# Residue replacements in an antibody Fv against an Hpt domain-containing protein

The target is an Hpt domain-containing protein from Alphaproteobacteria.

Target sequence: MTERPDQAGRGKGKKMLTNGRTKRRQASKTEAADPAIFDRAQLHQYTAGNGALERELIGLFLGQFAPIRAQLDAAQSGDDWKFAAHTLKGSARSIGAPKIAALAERLETMGYPGPKRRKQAILSELDRAMAAFAMEAEKVVG

Starting Fv: VH: EVQLQQSGAEVVRSGASVKLSCTASGFTSTFYIIHWVKQRPEKGLEWIGAILPSFGFTEYVPKFQGKATMTADTSSNTAYLQLSSLTSEDTAVYYCNARDLTNPDGLDYWGQGTLVTVSA VL: DIVMTQSQKFMSTSVGDRVSITCKASQNVGSALAWYQQKPGQSPKLMIYFASSRYTGVPDRFTGSGSGTDFTLTISNMQSEDLADYFCQQSYGSPFTFGAGTKLELK

Predicted complex (target, then binder):
């Protein structure tokens, strides 16, 4: 159906197609834009669909968050900071948490000591993303 | 040992509101989720929604949006369920259930239930 | 919503019997199915999760089986303390939904 623009019902290109392909334009470029909270298909692939294993891995990931979060707060060097952010990024990618992985990558790239306000904003967003992930993951495995 | 203690039975008039509480003790994880469950004898068990108290994060089953409001007070480890605009359909036993997502043996913590009776 | 159907509302049984309670899901829920026991005046108690995994402290006489849409809770050598309501619950999709329950009664 034809797109409705704002002036006469035609949008400003909300439905722009990347390279003319029908794939949702965001999918090929979404790493930076708005990653999913929980990508169950990725976790399902690693566990071969074993629900009990998925639940156990989710529990381990969630249990690691408080120590990793404390390591970020307590970091006293670029190496400490990078290690904690990199660990979280890798764990989040493995468990199917691309939003958390993207936030961890932003923390890693920002470096140490980093701008205080930006650091705190990303950490707050990380905390909210973890809560959202927990709620989504419970629905799948719980 | 994890324990959930719920507030006592309520008799309330149609149209009023009621606020139920569920106090948790013994949890060591920040990722425990409190679920609220409604039980009527002929209608069985229904999930109302869930709250993650450490983060203040809530999610409601759509049919209970507007009817139920979940909050938590982390300083007292207490979750609350407020029910508004009460009708006879709200007469039920209400349970809180806690699940510690970091503990595979921590899936079955229940409060004792609170009976809410809505009178005309 | 995923509808969970327990076709028998009541089952008459005797101590020592083998009892099988069935539950059917309106769509494939894999193994994301739990069984709860509830006695009068008490909260639900988790017996089986992931269709066939026995929860901690649950006696060996309780066995869960099935996957997909058809599930069974079997109680071998039924004891008087097993007289209760039994509910299945799916956790595959939101909202989580329960069966209407099966009440075990003495003959």
């Amino acid at each position: 159906m034809t797109e409705r623009p704002d002036q006469a019902g035609r949008g400003k290109g909300k439905k722009m197609l990347t390279n003319g392909r029908t794939k949702r334009r965001q999918a090929s470029k979404t790493e930076a834009a708005d990653p999913a909270i929980f990508d169950r298909a990725q976790l399902h692939q690693y566990t071969a669909g074993n629900g009990a294993l998925e639940r156990e891995l989710i529990g381990l990931f969630l249990g690691q968050f408080a120590p990793i979060r404390a390591q970020l707060d307590a970091a006293q060097s670029g190496d400490d900071w990078k290690f904690a952010a990199h660990t979280l990024k890798g764990s989040a990618r493995s468990i199917g948490a691309p939003k958390i992985a993207a936030l961890a990558e932003r923390l890693e790239t920002m470096g140490y000591p980093g701008p205080k306000r930006r650091k705190q904003a990303i950490l707050s967003e990380l905390d909210r993303a973890m809560a959202a992930f927990a709620m989504e993951a419970e629905k799948v495995v719980g | 040992e994890v324990q959930l203690q719920q507030s006592g039975a309520e008799v309330v008039r149609s149209g009023a509101s009621v606020k139920l509480s569920c106090t948790a003790s013994g949890f060591t994880s920040t990722f425990y989720i409190i679920h609220w469950v409604k039980q009527r004898p002929e209608k069985g068990l229904e999930w109302i929604g869930a709250i993650l108290p450490s983060f203040g994060f809530t999610e409601y089953v759509p049919k209970f949006q507007g009817k139920a409001t979940m909050t938590a007070d982390t300083s007292s480890n207490t979750a609350y369920l407020q029910l508004s605009s009460l009708t006879s359909e709200d007469t039920a036993v209400y349970y809180c259930n806690a699940r510690d997502l970091t503990n595979p043996d921590g899936l079955d913590y229940w409060g004792q239930g609170t009976l809410v009776t809505v009178s005309a | 919503d995923i509808v969970m159907t327990q076709s028998q509302k009541f089952m008459s049984t005797s101590v020592g019997d083998r009892v099988s309670i069935t539950c059917k899901a309106s769509q494939n829920v894999g193994s994301a199915l739990a069984w709860y026991q509830q006695k009068p005046g008490q909260s639900p108690k988790l017996m089986i999760y992931f269709a066939s995994s026995r929860y901690t402290g649950v006696p060996d006489r309780f066995t869960g089986s099935g996957s997909g849409t058809d599930f069974t809770l079997t109680i071998s050598n039924m004891q008087s303390e097993d007289l209760a309501d039994y509910f299945c619950q799916q956790s595959y999709g939101s909202p989580f939904t329960f069966g209407a329950g099966t009440k075990l009664e003495l003959k």

Every structure here, and every gain, loss or lack of change, is a computational estimate rather than a measurement.

## Round 1: H:P104K and L:F96W

Predicted affinity increases with H:P104K and L:F96W, and this variant becomes the working design. (H: and L: mark the heavy and light chains, each numbered sequentially; unprefixed residues are the target's.)

In CDR-L3, L:F96 rests against K139 alone, whereas the larger tryptophan also reaches E138 and G142. H:104, in CDR-H3, only grazes R55 as either proline or lysine. Elsewhere, H:F31 picks up A131, H:F55 meets R128 and H:E59 meets K139, while H:L101 loses A134. The broader ring is a plausible contributor, but neither replacement is tested alone.

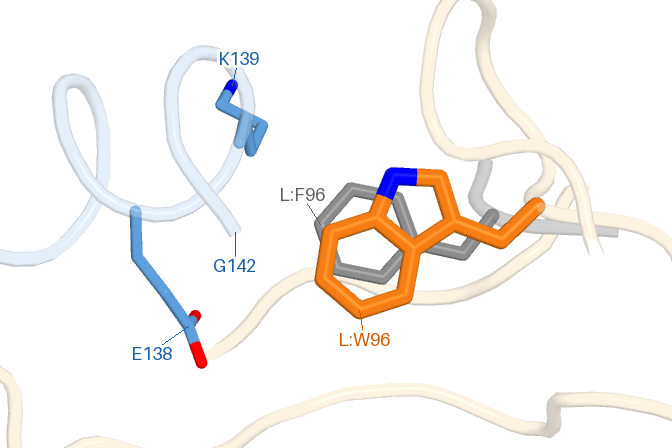
L:F96W beside E138, K139 and G142, with the old side chain gray, the new one orange and target residues blue. The close-ups each come from a single predicted structure, whose polar contacts are dashed; the discussion ignores those that don't recur across predictions.

## Round 2: H:D100Q and H:T102Q

H:D100Q with H:T102Q is predicted to be severely damaging, so the working design stands.

Within CDR-H3, H:T102 lies against L62 and G63, while H:D100 has no consistent target partner. The variant cannot be placed reliably, leaving no new contacts to interpret. Glutamine may be too long for the threonine's spot against the helix, or the aspartate may help shape the loop.

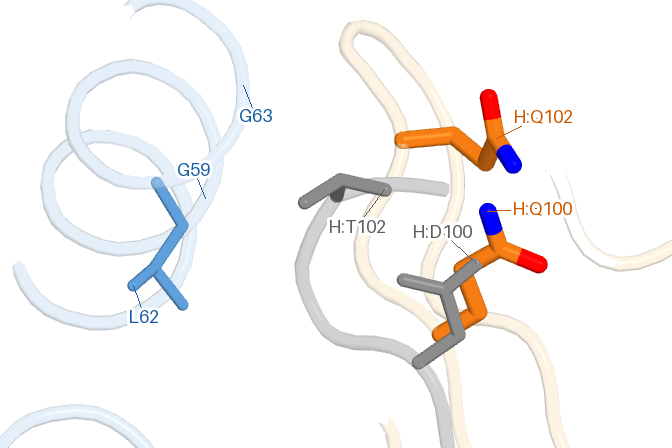
H:T102Q and H:D100Q overlaid on the earlier pose, with G59, L62 and G63.

## Round 3: H:I33L and H:A50Q

The variant carrying H:I33L and H:A50Q comes out far behind in the prediction and is dropped.

H:I33 in CDR-H1 sits against M135 and E138, and H:A50 in CDR-H2 brushes M135. After the replacements the Fv docks differently, with both positions skimming E3 and H:Q50 also skimming L60. Perhaps the space around M135 cannot accept a long polar side chain or a change in branching.

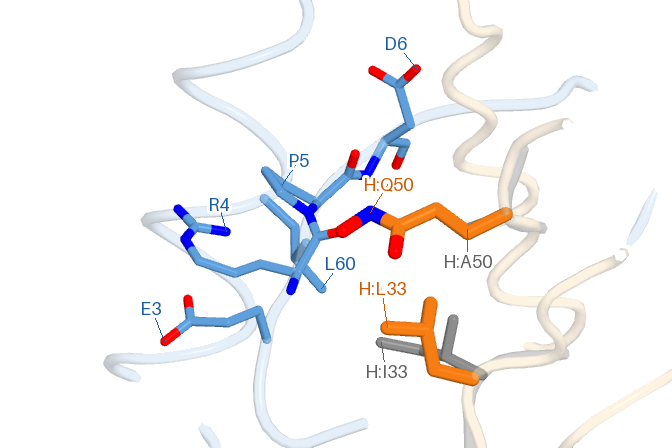
H:I33L and H:A50Q with E3, R4, P5, D6 and L60, the earlier Fv overlaid on the variant's pose.

## Round 4: H:I33H and H:L101D

Combining H:I33H and H:L101D sharply reduces predicted binding, and neither is kept.

H:I33 covers M135 and E138, and H:L101 in CDR-H3 touches R55, L62 and E138. No dependable binding mode emerges for the variant. Both replacements make a greasy contact polar, and the aspartate would put negative charge near E138, which could explain the loss.

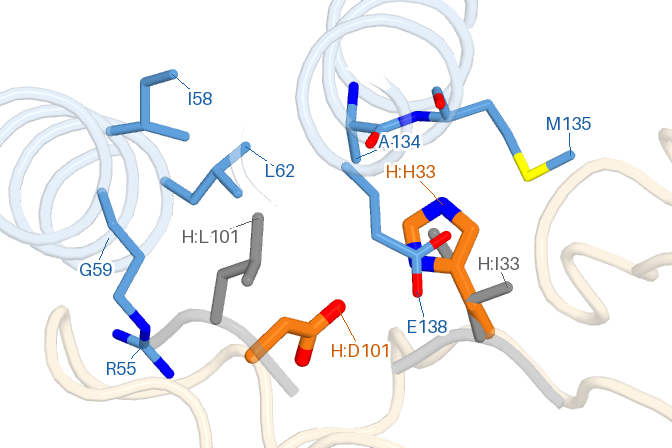
H:L101D and H:I33H overlaid on the earlier pose, among R55, L62, A134, M135 and E138.

## Round 5: H:F57Y and H:G106K

With H:F57Y and H:G106K, the Fv outperforms the working design in silico, and both carry forward.

The CDR-H2 tyrosine keeps the ring's contacts with A131, A132 and M135 but gives up R128. In CDR-H3, a glycine that merely brushes R55 becomes a lysine that hydrogen bonds to the backbone of G142, the last residue of the target sequence. H:A50 settles against M135 and H:F55 against F65, while the packing that H:F31, H:F55 and H:E59 gain in round 1 disappears. The new hydrogen bond may help, though the tyrosine's share cannot be separated out.

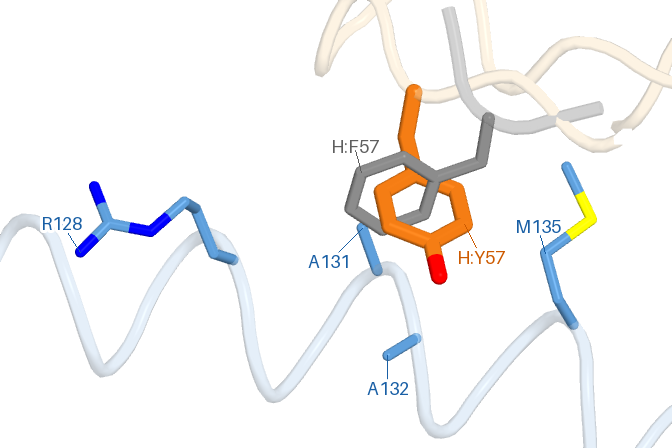
H:F57Y alongside R128, A131, A132 and M135.

## Round 6: H:T30I and H:E59F

Predicted affinity decreases steeply with H:T30I and H:E59F, leaving the working design as it is.

H:T30 in CDR-H1 makes no lasting contact. H:E59 in CDR-H2 sits near the like-charged E136, but it also leans on M135 and forms a salt bridge with K139. Phenylalanine would remove the attraction along with the repulsion. That may be a poor trade, although the variant's placement is too uncertain to confirm it.

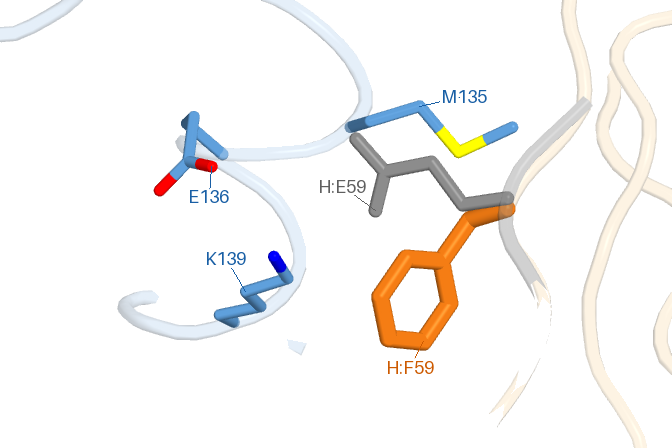
H:E59F overlaid on the earlier pose, next to M135, E136 and K139.

## Round 7: H:T30L and H:L107S

The pairing of H:T30L and H:L107S is predicted to be advantageous and joins the working design.

Leucine gives H:30 a hydrophobic contact with A66 that threonine lacks. H:107 in CDR-H3 stays at the fringe of R55 with either side chain. Meanwhile, H:L101 regains A134 and H:K106 comes to rest against R55. Extending the nonpolar patch is a reasonable explanation, but the serine could also act through the loop's shape.

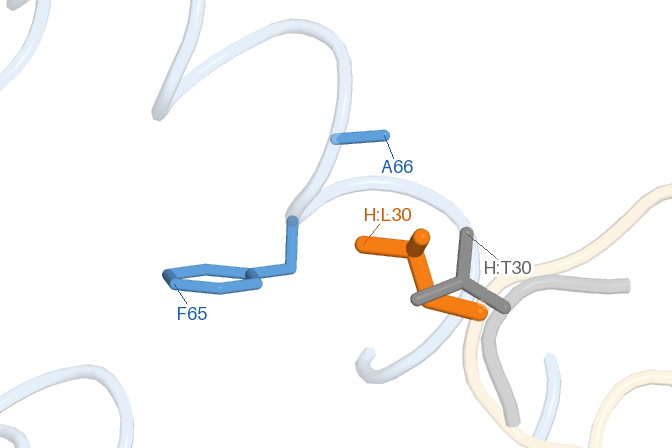
H:T30L near F65 and A66.

## Round 8: H:F31Y and H:L101M

H:F31Y plus H:L101M underperforms in silico and is set aside.

H:F31 in CDR-H1 nestles among L62, F65, M130 and A134, bridging two helical stretches. Tyrosine retains only L62 and A134, possibly because its hydroxyl suits this nonpolar surface poorly. Methionine at H:101 keeps L62 and E138 but exchanges A134 for A137. The disturbance extends further: H:L30 loses A66, H:L52 loses M135 and H:F55 loses F65.

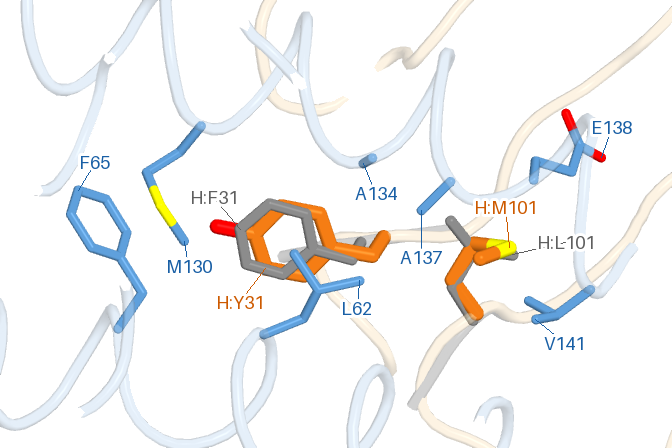
H:L101M and H:F31Y among L62, F65, M130, A134, A137 and E138.

## Round 9: H:I51P and H:F55M

Predicted binding is greatly reduced by H:I51P with H:F55M, and both are discarded.

In CDR-H2, H:F55 lies across F65, D127 and A131, while H:I51 hardly reaches M135. The variant has no trustworthy docked structure. Proline could distort the backbone leading into the loop, and flexible methionine may be a poor substitute for a flat ring.

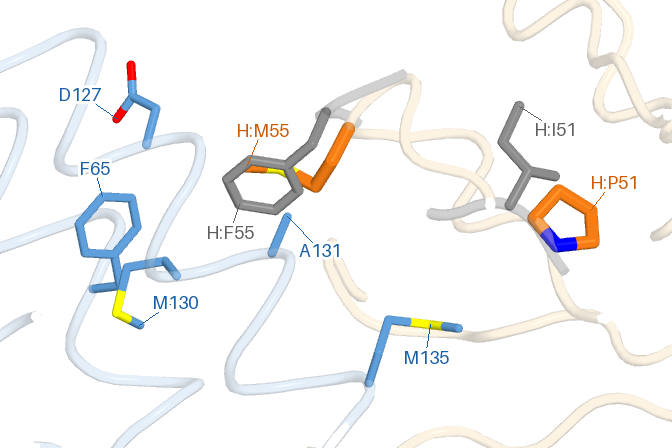
H:F55M and H:I51P overlaid on the earlier pose, with F65, D127, M130, A131 and M135.

## Round 10: H:F55Q and H:D105W

Introducing H:F55Q and H:D105W puts the Fv behind in the prediction, so neither stays.

Glutamine still meets D127 and A131 but loses the aromatic partner F65. In CDR-H3, the backbone of H:D105 hydrogen bonds to R55, whereas tryptophan manages only a glancing contact despite its size. H:L52 also parts from M135. Any of these losses could contribute.

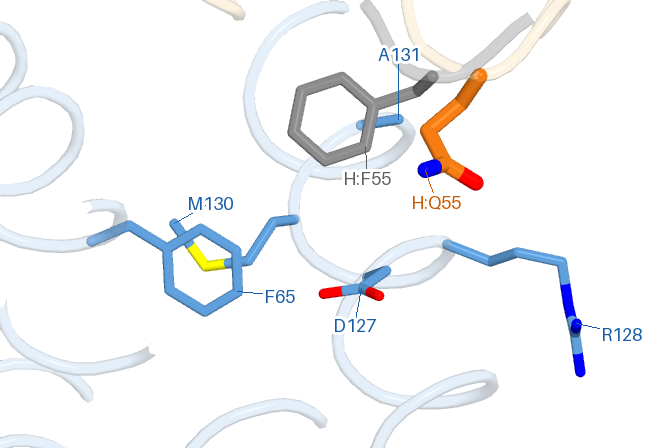
H:F55Q beside F65, D127, R128, M130 and A131.

## Round 11: H:F31L and H:Y32F

Together, H:F31L and H:Y32F are predicted to be highly damaging and are not adopted.

Leucine holds L62 and F65 but no longer reaches M130 or A134, suggesting that it is too small to span the patch. Its CDR-H1 neighbor H:32 has no stable target contact before or after, so the contacts cannot explain any cost of removing that hydroxyl.

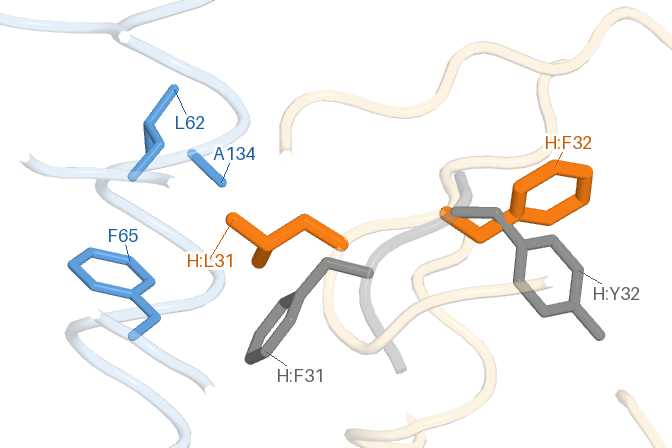
H:F31L and H:Y32F with L62, F65 and A134, the earlier Fv overlaid on the variant's pose.

## Round 12: H:L52M and H:F55L

The CDR-H2 replacements H:L52M and H:F55L bring a large decrease in predicted affinity, and the working design is retained.

H:L52 touches A131 and M135, and H:F55 touches F65, D127 and A131. Each new side chain keeps only A131. The Fv also shifts, with H:L30 losing A66 and H:F31 losing A134. Both replacements remain hydrophobic, so shape appears to matter here.

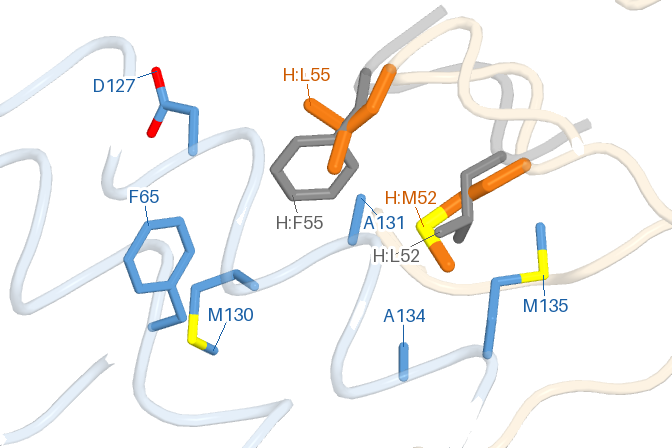
H:F55L and H:L52M with F65, D127, A131, A134 and M135.

## Round 13: H:F31I and H:L101Y

An Fv with H:F31I and H:L101Y underperforms badly in silico and goes no further.

H:F31 and H:L101 share L62 and A134 as partners. Isoleucine may underfill the first site while tyrosine crowds the second, but this is conjecture because the model finds no convincing placement for the variant.

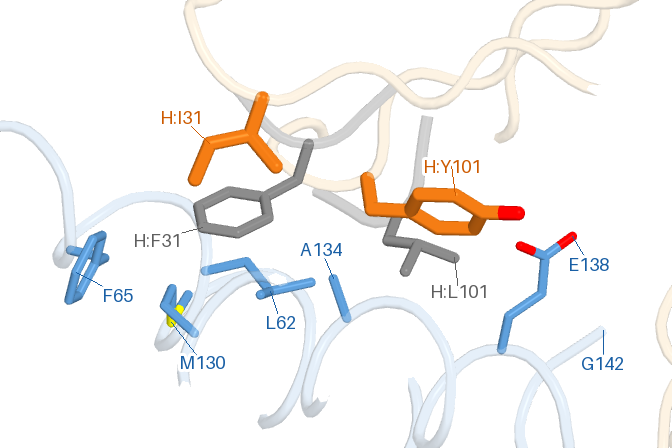
H:L101Y and H:F31I overlaid on the earlier pose, among L62, F65, M130, A134 and E138.

## Round 14: H:F55L and H:N103M

H:F55L with H:N103M lands far behind the working design in the prediction and is rejected.

Leucine keeps D127 and A131 but again misses F65, while H:103 in CDR-H3 only skims R55 either way. The binding position shifts: H:R99 still touches E138 but loses its salt bridge, H:L52 leaves M135, and H:L101 moves from A134 to A137. Both variants containing H:F55L shift, which suggests, without isolating the effect, that the ring helps seat the Fv.

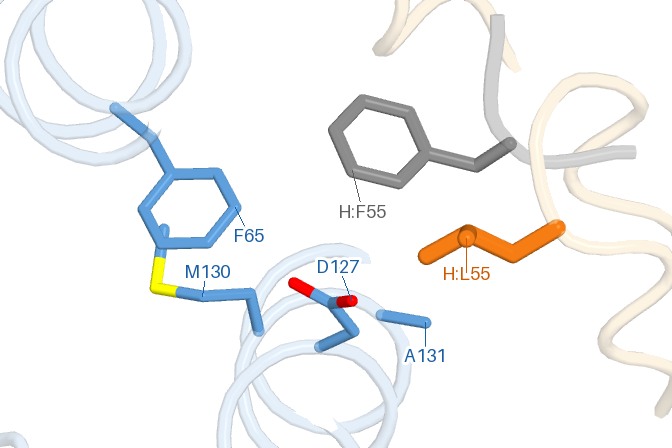
H:F55L next to F65, D127, M130 and A131.

## The resulting design

The best design is the one from round 7, with predicted binding greatly improved over the start. It carries H:T30L, H:F57Y, H:P104K, H:G106K, H:L107S and L:F96W.

Final Fv: VH: EVQLQQSGAEVVRSGASVKLSCTASGFTSLFYIIHWVKQRPEKGLEWIGAILPSFGYTEYVPKFQGKATMTADTSSNTAYLQLSSLTSEDTAVYYCNARDLTNKDKSDYWGQGTLVTVSA VL: DIVMTQSQKFMSTSVGDRVSITCKASQNVGSALAWYQQKPGQSPKLMIYFASSRYTGVPDRFTGSGSGTDFTLTISNMQSEDLADYFCQQSYGSPWTFGAGTKLELK

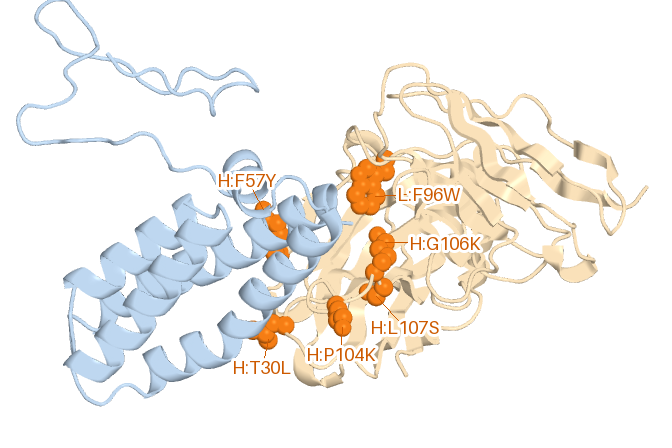
The whole final complex, with the target pale blue, the Fv pale orange and side chains that differ from the start as orange spheres.

## What this target wants from a binder

The predictions favor closely fitted nonpolar side chains across the helical surface formed by L62, F65, M130, A131, A134 and M135. That means phenylalanine at H:31 and H:55, leucine at H:52 and H:101, isoleucine at H:33, an aromatic ring at H:57 and small residues at H:50 and H:102. Leucine at H:30 extends this coverage to A66.

Toward the target's C-terminus, they favor complementary polar groups: H:H35 and H:R99 for E138, H:E59 for K139, and H:K106 for the G142 backbone, with L:W96 lying over E138 and K139. H:D105 adds a backbone hydrogen bond to R55.

Because the replacements all come in pairs, preferences at single positions are inferences. With that caveat, the predictions argue against exchanging either key phenylalanine, even for another hydrophobic residue, putting charge or bulk at H:101, placing proline at H:51, or giving up the salt bridges to E138 and K139.